# Reading an Arginine-Rich Surface: A Minibinder Against 2-Isopropylmalate Synthase

Start with Trp43. It is a large aromatic side chain on a target strand, and around the same site sit many arginines: Arg14, Arg31, Arg46, Arg51, Arg85, Arg114 and Arg116. The target is 2-isopropylmalate synthase, an enzyme of leucine biosynthesis, and the chain here may be only one of its domains.

Target sequence: MKFRSQVEPPEPMRGLEVPPEVVAALGGGARPPVTITVNGHSWKSRVAILRGRHLLGLSIANRRAAGVEIGEEVEVELELDTEPRVVAEPPDFARALDDDPLARAAYDDLTQSRKREHVRAVESAKKPETRRRRIEKVIATLRG

The binder is a 92-residue helical minibinder. Its second and third helices face the target and carry many glutamates and aspartates. Each design below changes one or two residues of the reference, the best design so far.

Starting binder, the first reference: NIEIEIGIKIIKKLKKILRKIMKKSNPEEKKKDKKFLKEFEEIEENLEELEEDSDSDDEEEREEQMENFINIMKFAIKVYEDLIKSVRRRKQ

Here is the predicted structure of the unmutated complex.
Amino acid sequence: MKFRSQVEPPEPMRGLEVPPEVVAALGGGARPPVTITVNGHSWKSRVAILRGRHLLGLSIANRRAAGVEIGEEVEVELELDTEPRVVAEPPDFARALDDDPLARAAYDDLTQSRKREHVRAVESAKKPETRRRRIEKVIATLRG
Amino acid sequence: NIEIEIGIKIIKKLKKILRKIMKKSNPEEKKKDKKFLKEFEEIEENLEELEEDSDSDDEEEREEQMENFINIMKFAIKVYEDLIKSVRRRKQ
Repeated sequence: MKFRSQVEPPEPMRGLEVPPEVVAALGGGARPPVTITVNGHSWKSRVAILRGRHLLGLSIANRRAAGVEIGEEVEVELELDTEPRVVAEPPDFARALDDDPLARAAYDDLTQSRKREHVRAVESAKKPETRRRRIEKVIATLRG
Repeated sequence: NIEIEIGIKIIKKLKKILRKIMKKSNPEEKKKDKKFLKEFEEIEENLEELEEDSDSDDEEEREEQMENFINIMKFAIKVYEDLIKSVRRRKQ
């Protein structure tokens, strides 16, 4: 997807604004992960939404690499970043999830951050009975 | 990423404080308070999605992610300032 955007001042947010219709057309949700290309330089970021504006971060390093200045209007090429985002499931945790279809569905809907939090809680248990209780607690939490 | 996790906890705490304020708010004040609550929820969602990307091995991606985190938190401070100003006007 191609559009034009003005390189904005850094305060409170450095970046590029994306038209809402472009975000919708990407098909990756409200805050999709993306690959951004300006002047042949590409980098990865994630769309943020602040007071209804869709914004892409533009670090100083990427601004310099793209050869753009604050205030300049630039052509932006935006593509959905489809790189896999997978959190490894410990086998006992995976079996417990698979045995409970409601918990499995709820877990699969979590962000990577939420998934990692649960995996850390399970893996940090030193005793097998503690580990089992934590898995049971996570399952119960997921069911509501 | 511990920094983003801390940021999320801070936003959750600010939402709790706002809900306590809302318990004592009249209907007109609650209308404003609900707008602030929605802004904090939006900020929290931005941070949660940003943390989803936190396991990148690419240093440039980690730097861009941290820049985005800082910008979002600066915006959160601005929203909090606006909330405090709104509350102070009620106490006159």

Every structure here is a computed model, and every effect on binding is a prediction drawn from such models, not a measurement.

1. The first design carries Glu42Lys, and it comes out far behind in the prediction. In the reference, Glu42 on helix 2 lies against the target's Ile49, and its side chain hydrogen-bonds to the backbone of Arg51. With lysine the model settles on no trustworthy pose, so no new contacts can be read. A positive charge probably suits this arginine-rich neighborhood poorly. The reference stays.

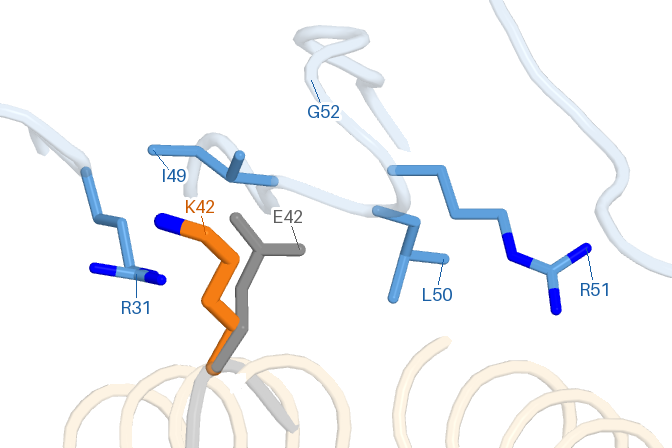
Glu42Lys, with the old side chain in gray, the new one in orange and the target's Arg31, Ile49, Leu50, Arg51 and Gly52 in blue, the variant laid onto the earlier design's pose. The close-ups each come from a single predicted structure, whose polar contacts are dashed; the text follows the consensus of the predictions, so the two can differ.

2. Next come Glu42Phe and Glu64His together. The pair is predicted to weaken binding greatly. Glu64, on helix 3, rests on Trp43 and hydrogen-bonds to Ser59, Asn62 and the backbone of Leu58 and Ser59. Again the modeled pose is too uncertain to interpret. Phenylalanine cannot replace the hydrogen bond of Glu42's side chain, which may contribute, but the two mutations cannot be separated. The reference is unchanged.

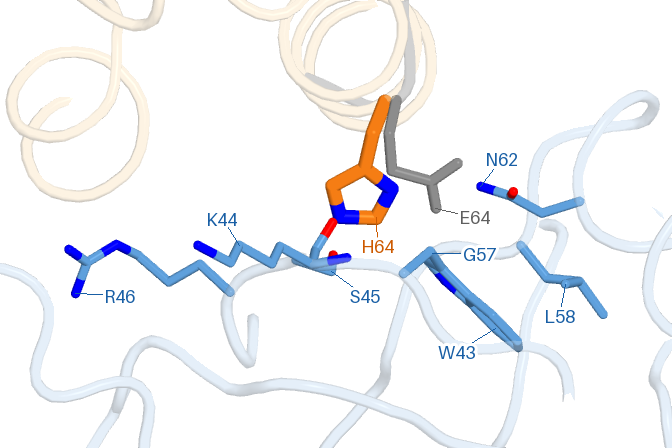
Glu64His beside the target's Trp43, Lys44, Ser45, Arg46, Gly57, Leu58 and Asn62, the variant laid onto the earlier design's pose.

3. This design combines Asp55Asn and Glu64Asp, and the prediction places it about level with the reference. Asn55, near the end of helix 2, loses the salt bridge Asp55 made with Arg116. Asp64, one carbon shorter than glutamate, gives up Trp43, Leu58, Ser59 and Asn62 for a single hydrogen bond to Ser45. Those losses would suggest a penalty, so the contacts do not explain the tie. The reference carries on.

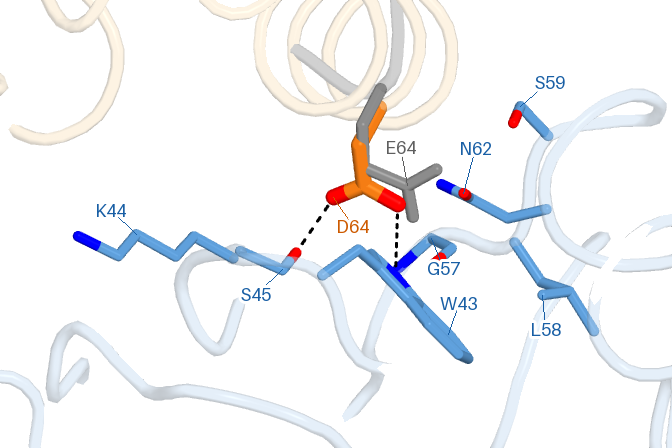
Glu64Asp with the target's Trp43, Lys44, Ser45, Gly57, Leu58, Ser59 and Asn62, the old binder laid onto the new pose.

4. Here the mutations are Glu49Tyr and Asn68Asp, and the complex is predicted to be strongly destabilized. Glu49 on helix 2 packs against Arg31 and Arg46 and forms a salt bridge with Arg46, while its backbone also hydrogen-bonds to Arg46. Asn68 on helix 3 hydrogen-bonds to Ser45. No reliable pose emerges for the pair. Tyrosine has no negative charge to offer Arg46, a plausible part of the loss. The reference holds.

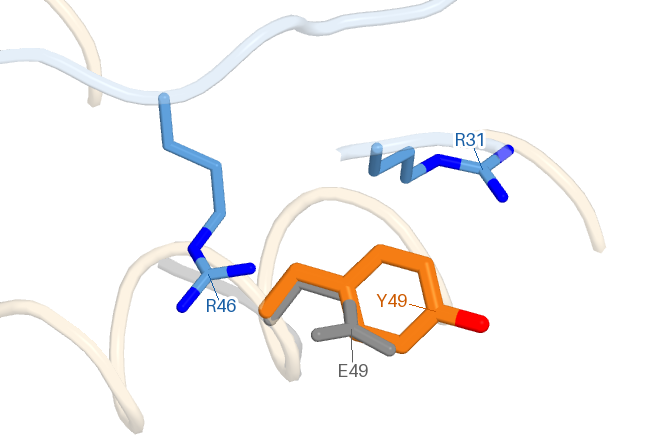
Glu49Tyr near the target's Arg31 and Arg46, the variant laid onto the earlier design's pose.

5. Lys12His sits on helix 1, and it makes essentially no difference in the prediction. Neither lysine nor histidine holds any steady contact with the target, so a flat result is unsurprising. The reference remains as it was.

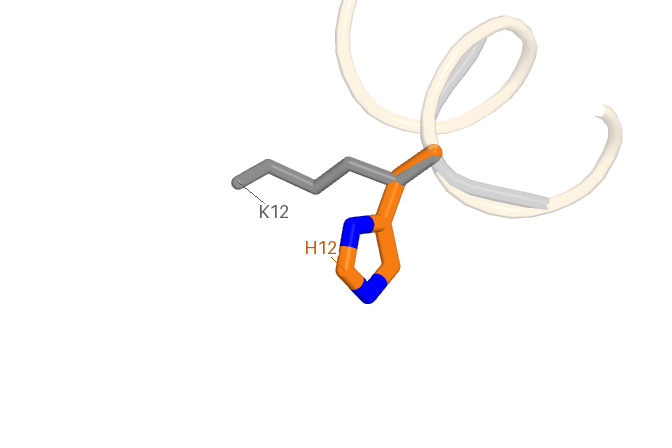
Lys12His, with no target residue close enough to be drawn.

6. Now Glu60Lys, at the start of helix 3: binding is predicted to stay about the same, despite a full reversal of charge. Glu60 only grazes His41, Trp43 and Asn62, and Lys60 has no lasting contact at all. Elsewhere, Asp55 comes to rest on Arg116. The position seems too peripheral for its charge to matter much. The reference is kept.

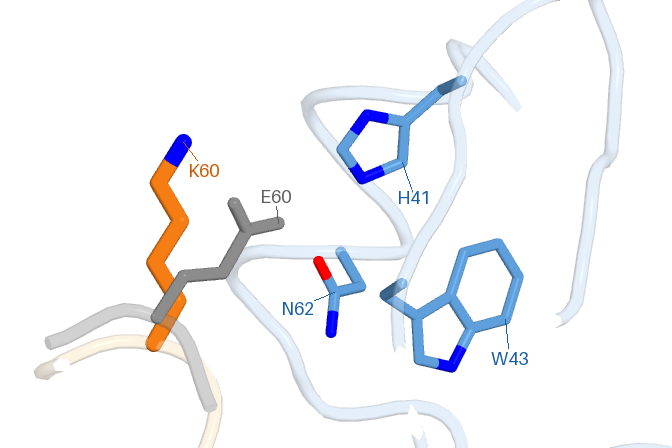
Glu60Lys with the target's His41, Trp43 and Asn62.

7. A single mutation, Glu64Gln, comes out far ahead in the prediction and becomes the reference. Gln64 still packs on Trp43 and still hydrogen-bonds to Ser59, Asn62 and the backbone of Ser59. It also packs on Gly57 and Ser59 and exchanges the backbone of Leu58 for that of Gly57. On helix 2, Glu44 gains a salt bridge with Arg114, Glu48 packs on Thr111, and the backbone of Glu42 hydrogen-bonds to Arg31. Glutamine matches glutamate in size but is neutral, which may suit a pocket where this residue meets polar groups and an aromatic ring rather than a positive partner.

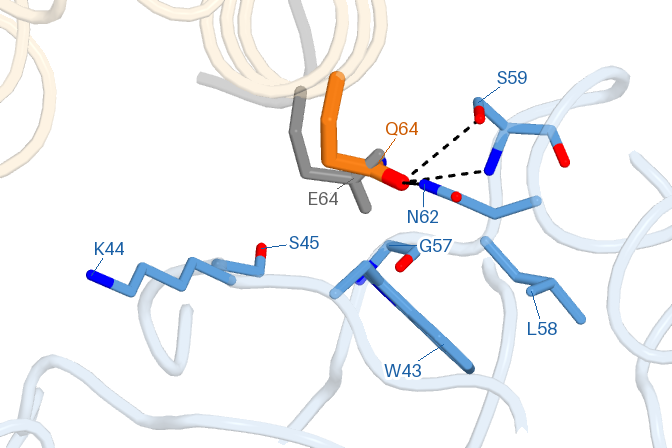
Glu64Gln with the target's Trp43, Lys44, Ser45, Gly57, Leu58, Ser59 and Asn62.

8. Glu52Tyr and Glu67Leu go in together, and the design falls far behind in the prediction. Glu52 on helix 2 packs on Gln112 and Ser113 and pairs with Arg116; Tyr52 keeps none of this. On helix 3, Leu67 actually touches more than Glu67 did, reaching Arg14, Gly57 and Leu58 as well as Ser59. But the binder shifts, and Glu44 and Glu48 lose their contacts with Arg114 and Thr111. Losing acidic partners for the arginines may outweigh the added greasy contact. The reference does not change.

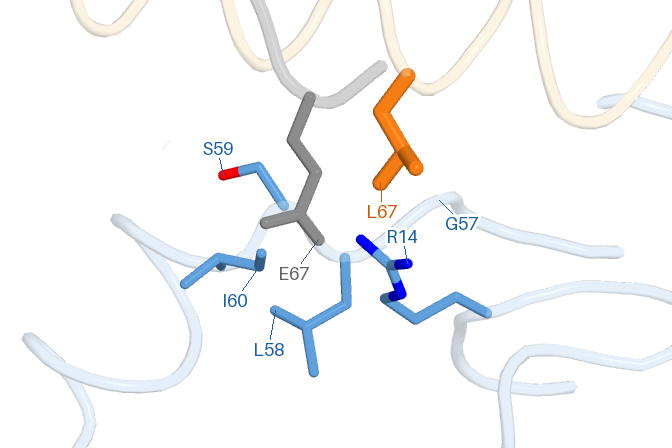
Glu67Leu with the target's Arg14, Gly57, Leu58, Ser59 and Ile60.

9. With Asp55Lys and Lys74Asn, the complex is predicted to be clearly more stable, and this design is the new reference. Neither position touches the target steadily, before or after. The differences lie elsewhere: Glu42's side chain adds a hydrogen bond to the backbone of Gly52, and Glu45 packs on Arg31 and Arg114, while Asn46 no longer packs on Arg31 and Glu49's backbone bond to Arg46 disappears. These contacts do not clearly explain the gain, nor show which mutation matters.

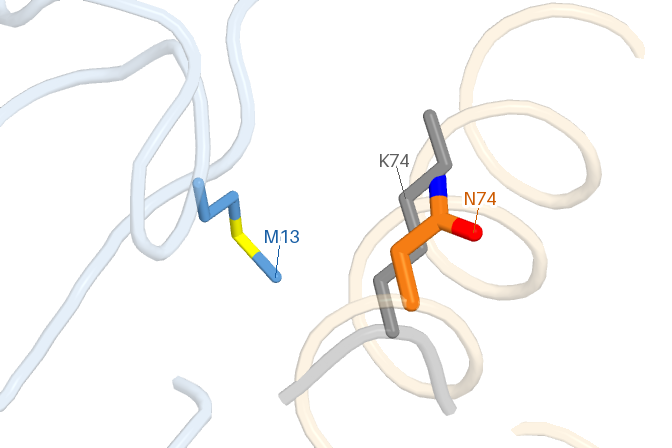
Lys74Asn with the target's Met13.

10. Glu48Arg and Lys78Pro are predicted to weaken binding by a large margin. Glu48 hydrogen-bonds to Thr111 and forms a salt bridge with Arg114; Arg48 instead sets like charges close together at Arg114. On helix 3, Lys78 pairs with the target's Glu11, whereas Pro78 merely comes near Arg51. Each mutation removes a charge pairing, a likely contributor, though their shares are unknown. The reference stands.

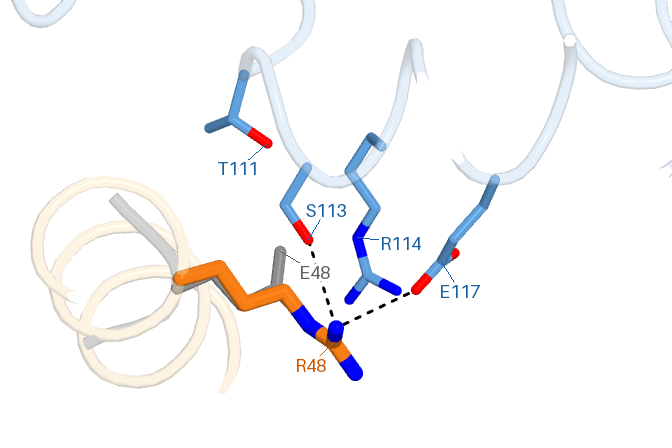
Glu48Arg with the target's Thr111, Ser113, Arg114 and Glu117.

11. Glu49Tyr returns, this time beside Asn68Ser, and the design comes out plainly behind. In the current reference, Glu49 pairs with Arg46, packs on Thr111 and hydrogen-bonds to Gln112. Tyr49 packs on Arg31 and Arg46 but has no charge for them. Ser68 loses the hydrogen bond to Ser45. Asp57, in the loop between the helices, gains a salt bridge with Arg116, evidently not enough to compensate. The missing charge at position 49 is again a reasonable suspect, not a proven one. The reference persists.

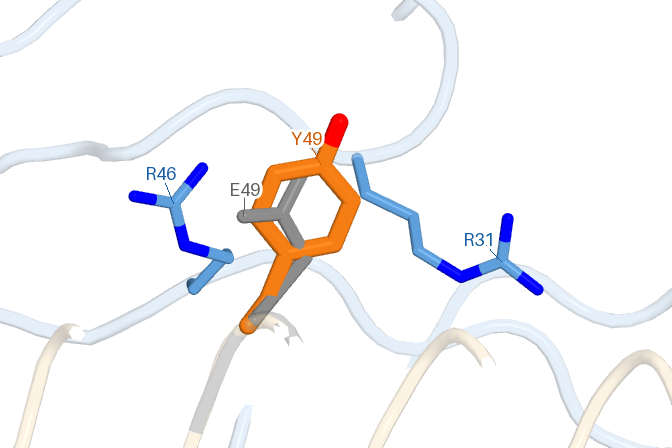
Glu49Tyr with the target's Arg31 and Arg46, the old binder laid onto the new pose.

12. Glu45Gly and Asp57Lys together come out clearly ahead, and the reference moves to this design. On paper Glu45 looks valuable: it packs on Arg31, Thr111 and Arg114 and pairs with both arginines. Gly45 has no side chain to do so and only skims Arg31 and Thr111. Lys57 in the loop touches nothing steadily, as Asp57 did before it. Glu61 no longer sits close to the target's like-charged Asp81, but the contacts as a whole do not account for the predicted gain.

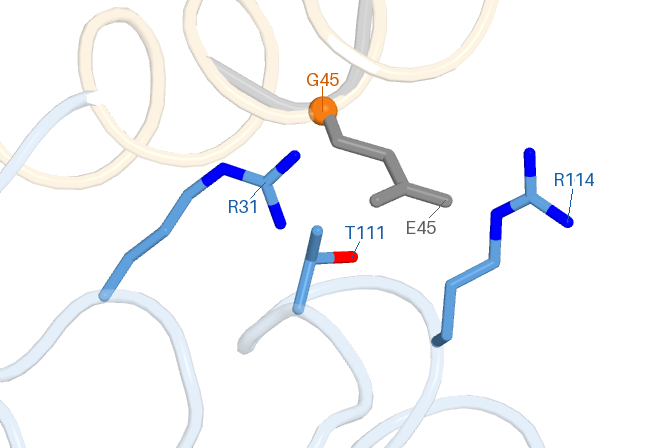
Glu45Gly with the target's Arg31, Thr111 and Arg114.

13. Glu42Asp and Asp53Ser are predicted to destabilize the complex, by a plain margin. Asp42 keeps its backbone hydrogen bond to Arg31 but loses the packing on Ile49 and the side-chain bonds to the backbone of Arg51 and Gly52. Asp53, on helix 2, pairs with Arg46 and Arg85; Ser53 retains just a hydrogen bond to Arg46. A shorter acid at 42 and a neutral residue at 53 could each cost something. The reference is retained.

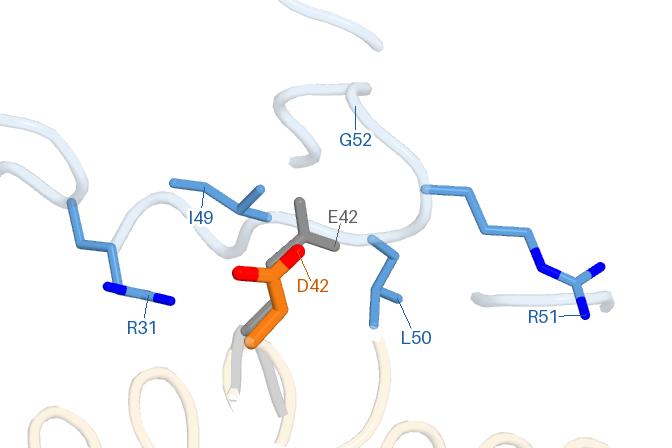
Glu42Asp with the target's Arg31, Ile49, Leu50, Arg51 and Gly52.

14. Glu42Asn is paired with Lys78Asp, and binding is predicted to be weaker, again plainly. The binder adopts a different pose, in which Asn42 only nears Lys137 and Thr141, while Asp78 forms salt bridges with Arg31 and Arg46. With the whole arrangement altered, a residue-by-residue explanation would be unsafe. The reference survives.

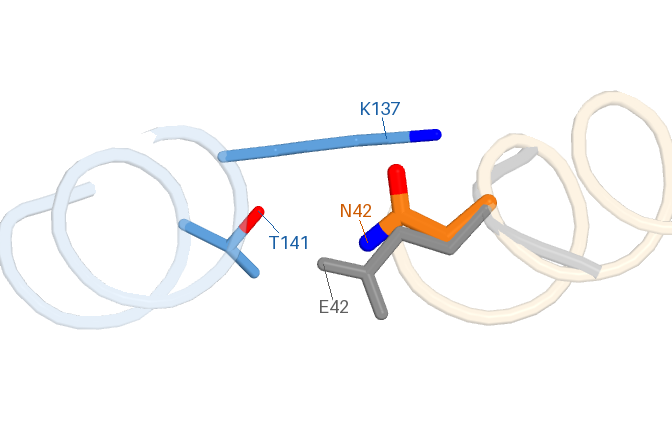
Glu42Asn with the target's Lys137 and Thr141, the old binder laid onto the new pose.

15. The mutations are Asn46Val and Glu63Ala, and the design trails the reference by a wide margin in the prediction. Asn46 on helix 2 hydrogen-bonds to Arg31 and to the backbone of Ile49; Val46 only packs on Ala48. Ala63 drops a hydrogen bond to Ser59. Nearby, Glu42 loses contacts with Arg31, Ile49 and Gly52, though Glu49 gains a salt bridge with Arg31. Valine's nonpolar side chain cannot make asparagine's hydrogen bonds, a probable factor. The reference is untouched.

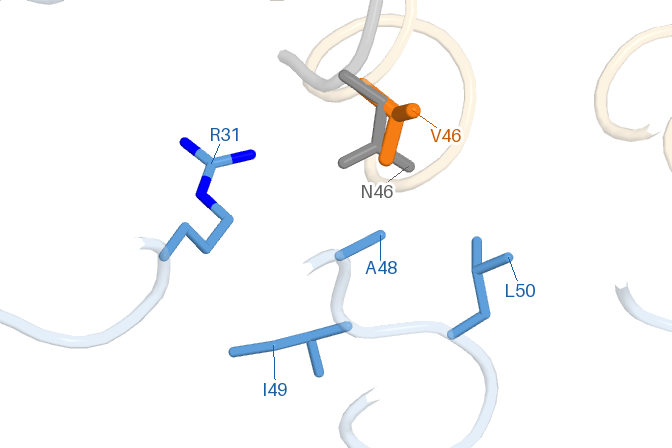
Asn46Val with the target's Arg31, Ala48, Ile49 and Leu50.

16. Asn46Val appears again, now with Glu67Met, and once more the predicted complex is much less stable. Val46 scarcely reaches Ala48 and Leu50, and Glu42 suffers the same losses as before. Met67 still packs on Ser59 but lacks the salt bridge to Arg14 and the hydrogen bond to the backbone of Ile60. Two different partners with the same large drop point toward the lost polarity at 46, without proving it. The reference remains in place.

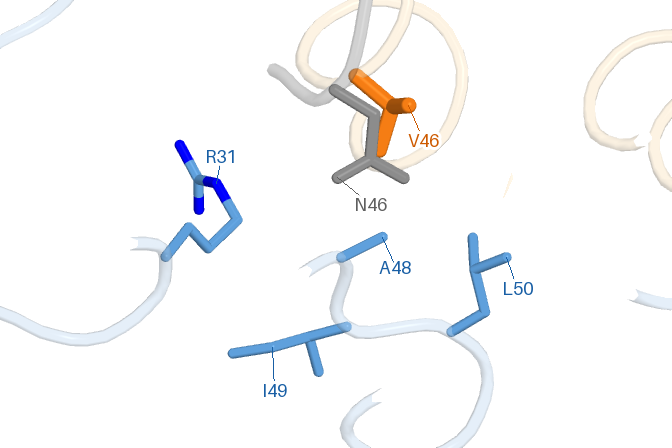
Asn46Val, in the design with Glu67Met, with the target's Arg31, Ala48, Ile49 and Leu50.

17. Finally, Glu61Gln and Gln64Arg: the design comes out behind, plainly though not drastically. Glu61 on helix 3 packs on Lys44 and pairs with Arg85; neutral Gln61 holds neither. Arg64 hovers near Trp43, Lys44 and Asn62 without the hydrogen bonds of Gln64. Glu67 also loses Arg14 and the backbone of Ile60. Arginine adds positive charge beside Lys44, which may hurt, but the pair cannot be untangled. The reference is not displaced.

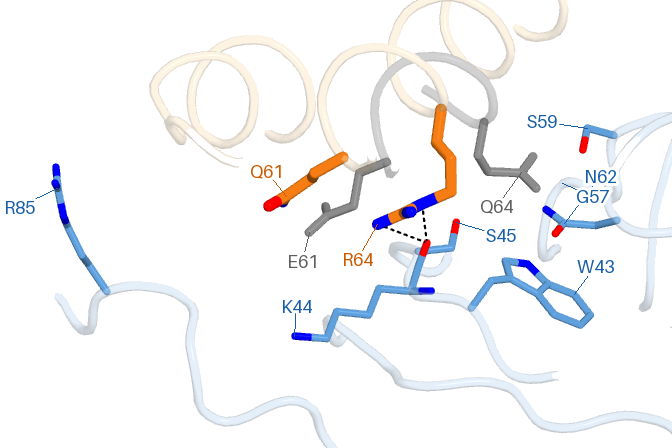
Glu61Gln and Gln64Arg with the target's Trp43, Lys44, Ser45, Gly57, Ser59, Asn62 and Arg85.

The best design overall is therefore the twelfth. It differs from the starting binder by Glu45Gly, Asp55Lys, Asp57Lys, Glu64Gln and Lys74Asn, and it is predicted to bind far better than that start.

Final binder sequence: NIEIEIGIKIIKKLKKILRKIMKKSNPEEKKKDKKFLKEFEEIEGNLEELEEDSKSKDEEEREQQMENFINIMNFAIKVYEDLIKSVRRRKQ

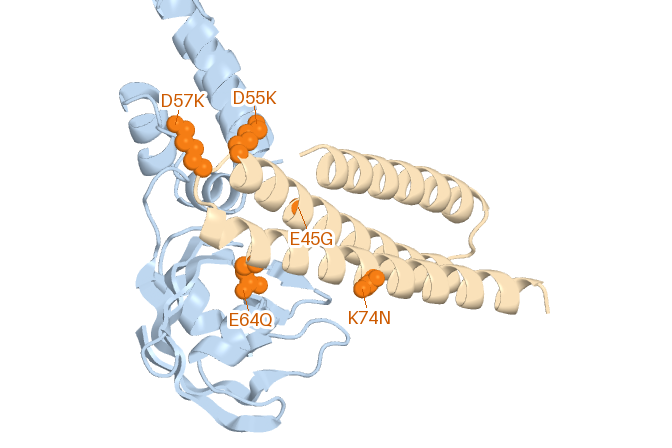
The whole final complex, with the target in pale blue, the binder in pale orange and the side chains that differ from the start as orange spheres.

What does this target want from a binder? The predictions favor acids on helix 2 facing the arginines: Glu49 and Asp53 toward Arg46, Glu48 toward Arg114, Glu52 toward Arg116. Position 42 favors glutamate; lysine alone fares far worse, and phenylalanine, aspartate and asparagine all fall behind in pairs. Position 46 favors a polar side chain, since valine fails with two different partners. On helix 3, position 64 favors neutral glutamine beside Trp43, the clearest lesson because that mutation was tested alone. Glu61 and Glu67 appear worth keeping for Arg85 and Arg14, though their replacements always came with a second mutation.

More acid is not always better, however. Glycine at 45 and lysines at 55 and 57 belong to designs that moved ahead, for reasons the contacts leave open. The predictions advise against placing positive charge at 42 or 48, and against giving up hydrogen bonds or salt bridges for greasy contact at 46, 52 or 67. Positions 12 and 60 look tolerant of the changes tried.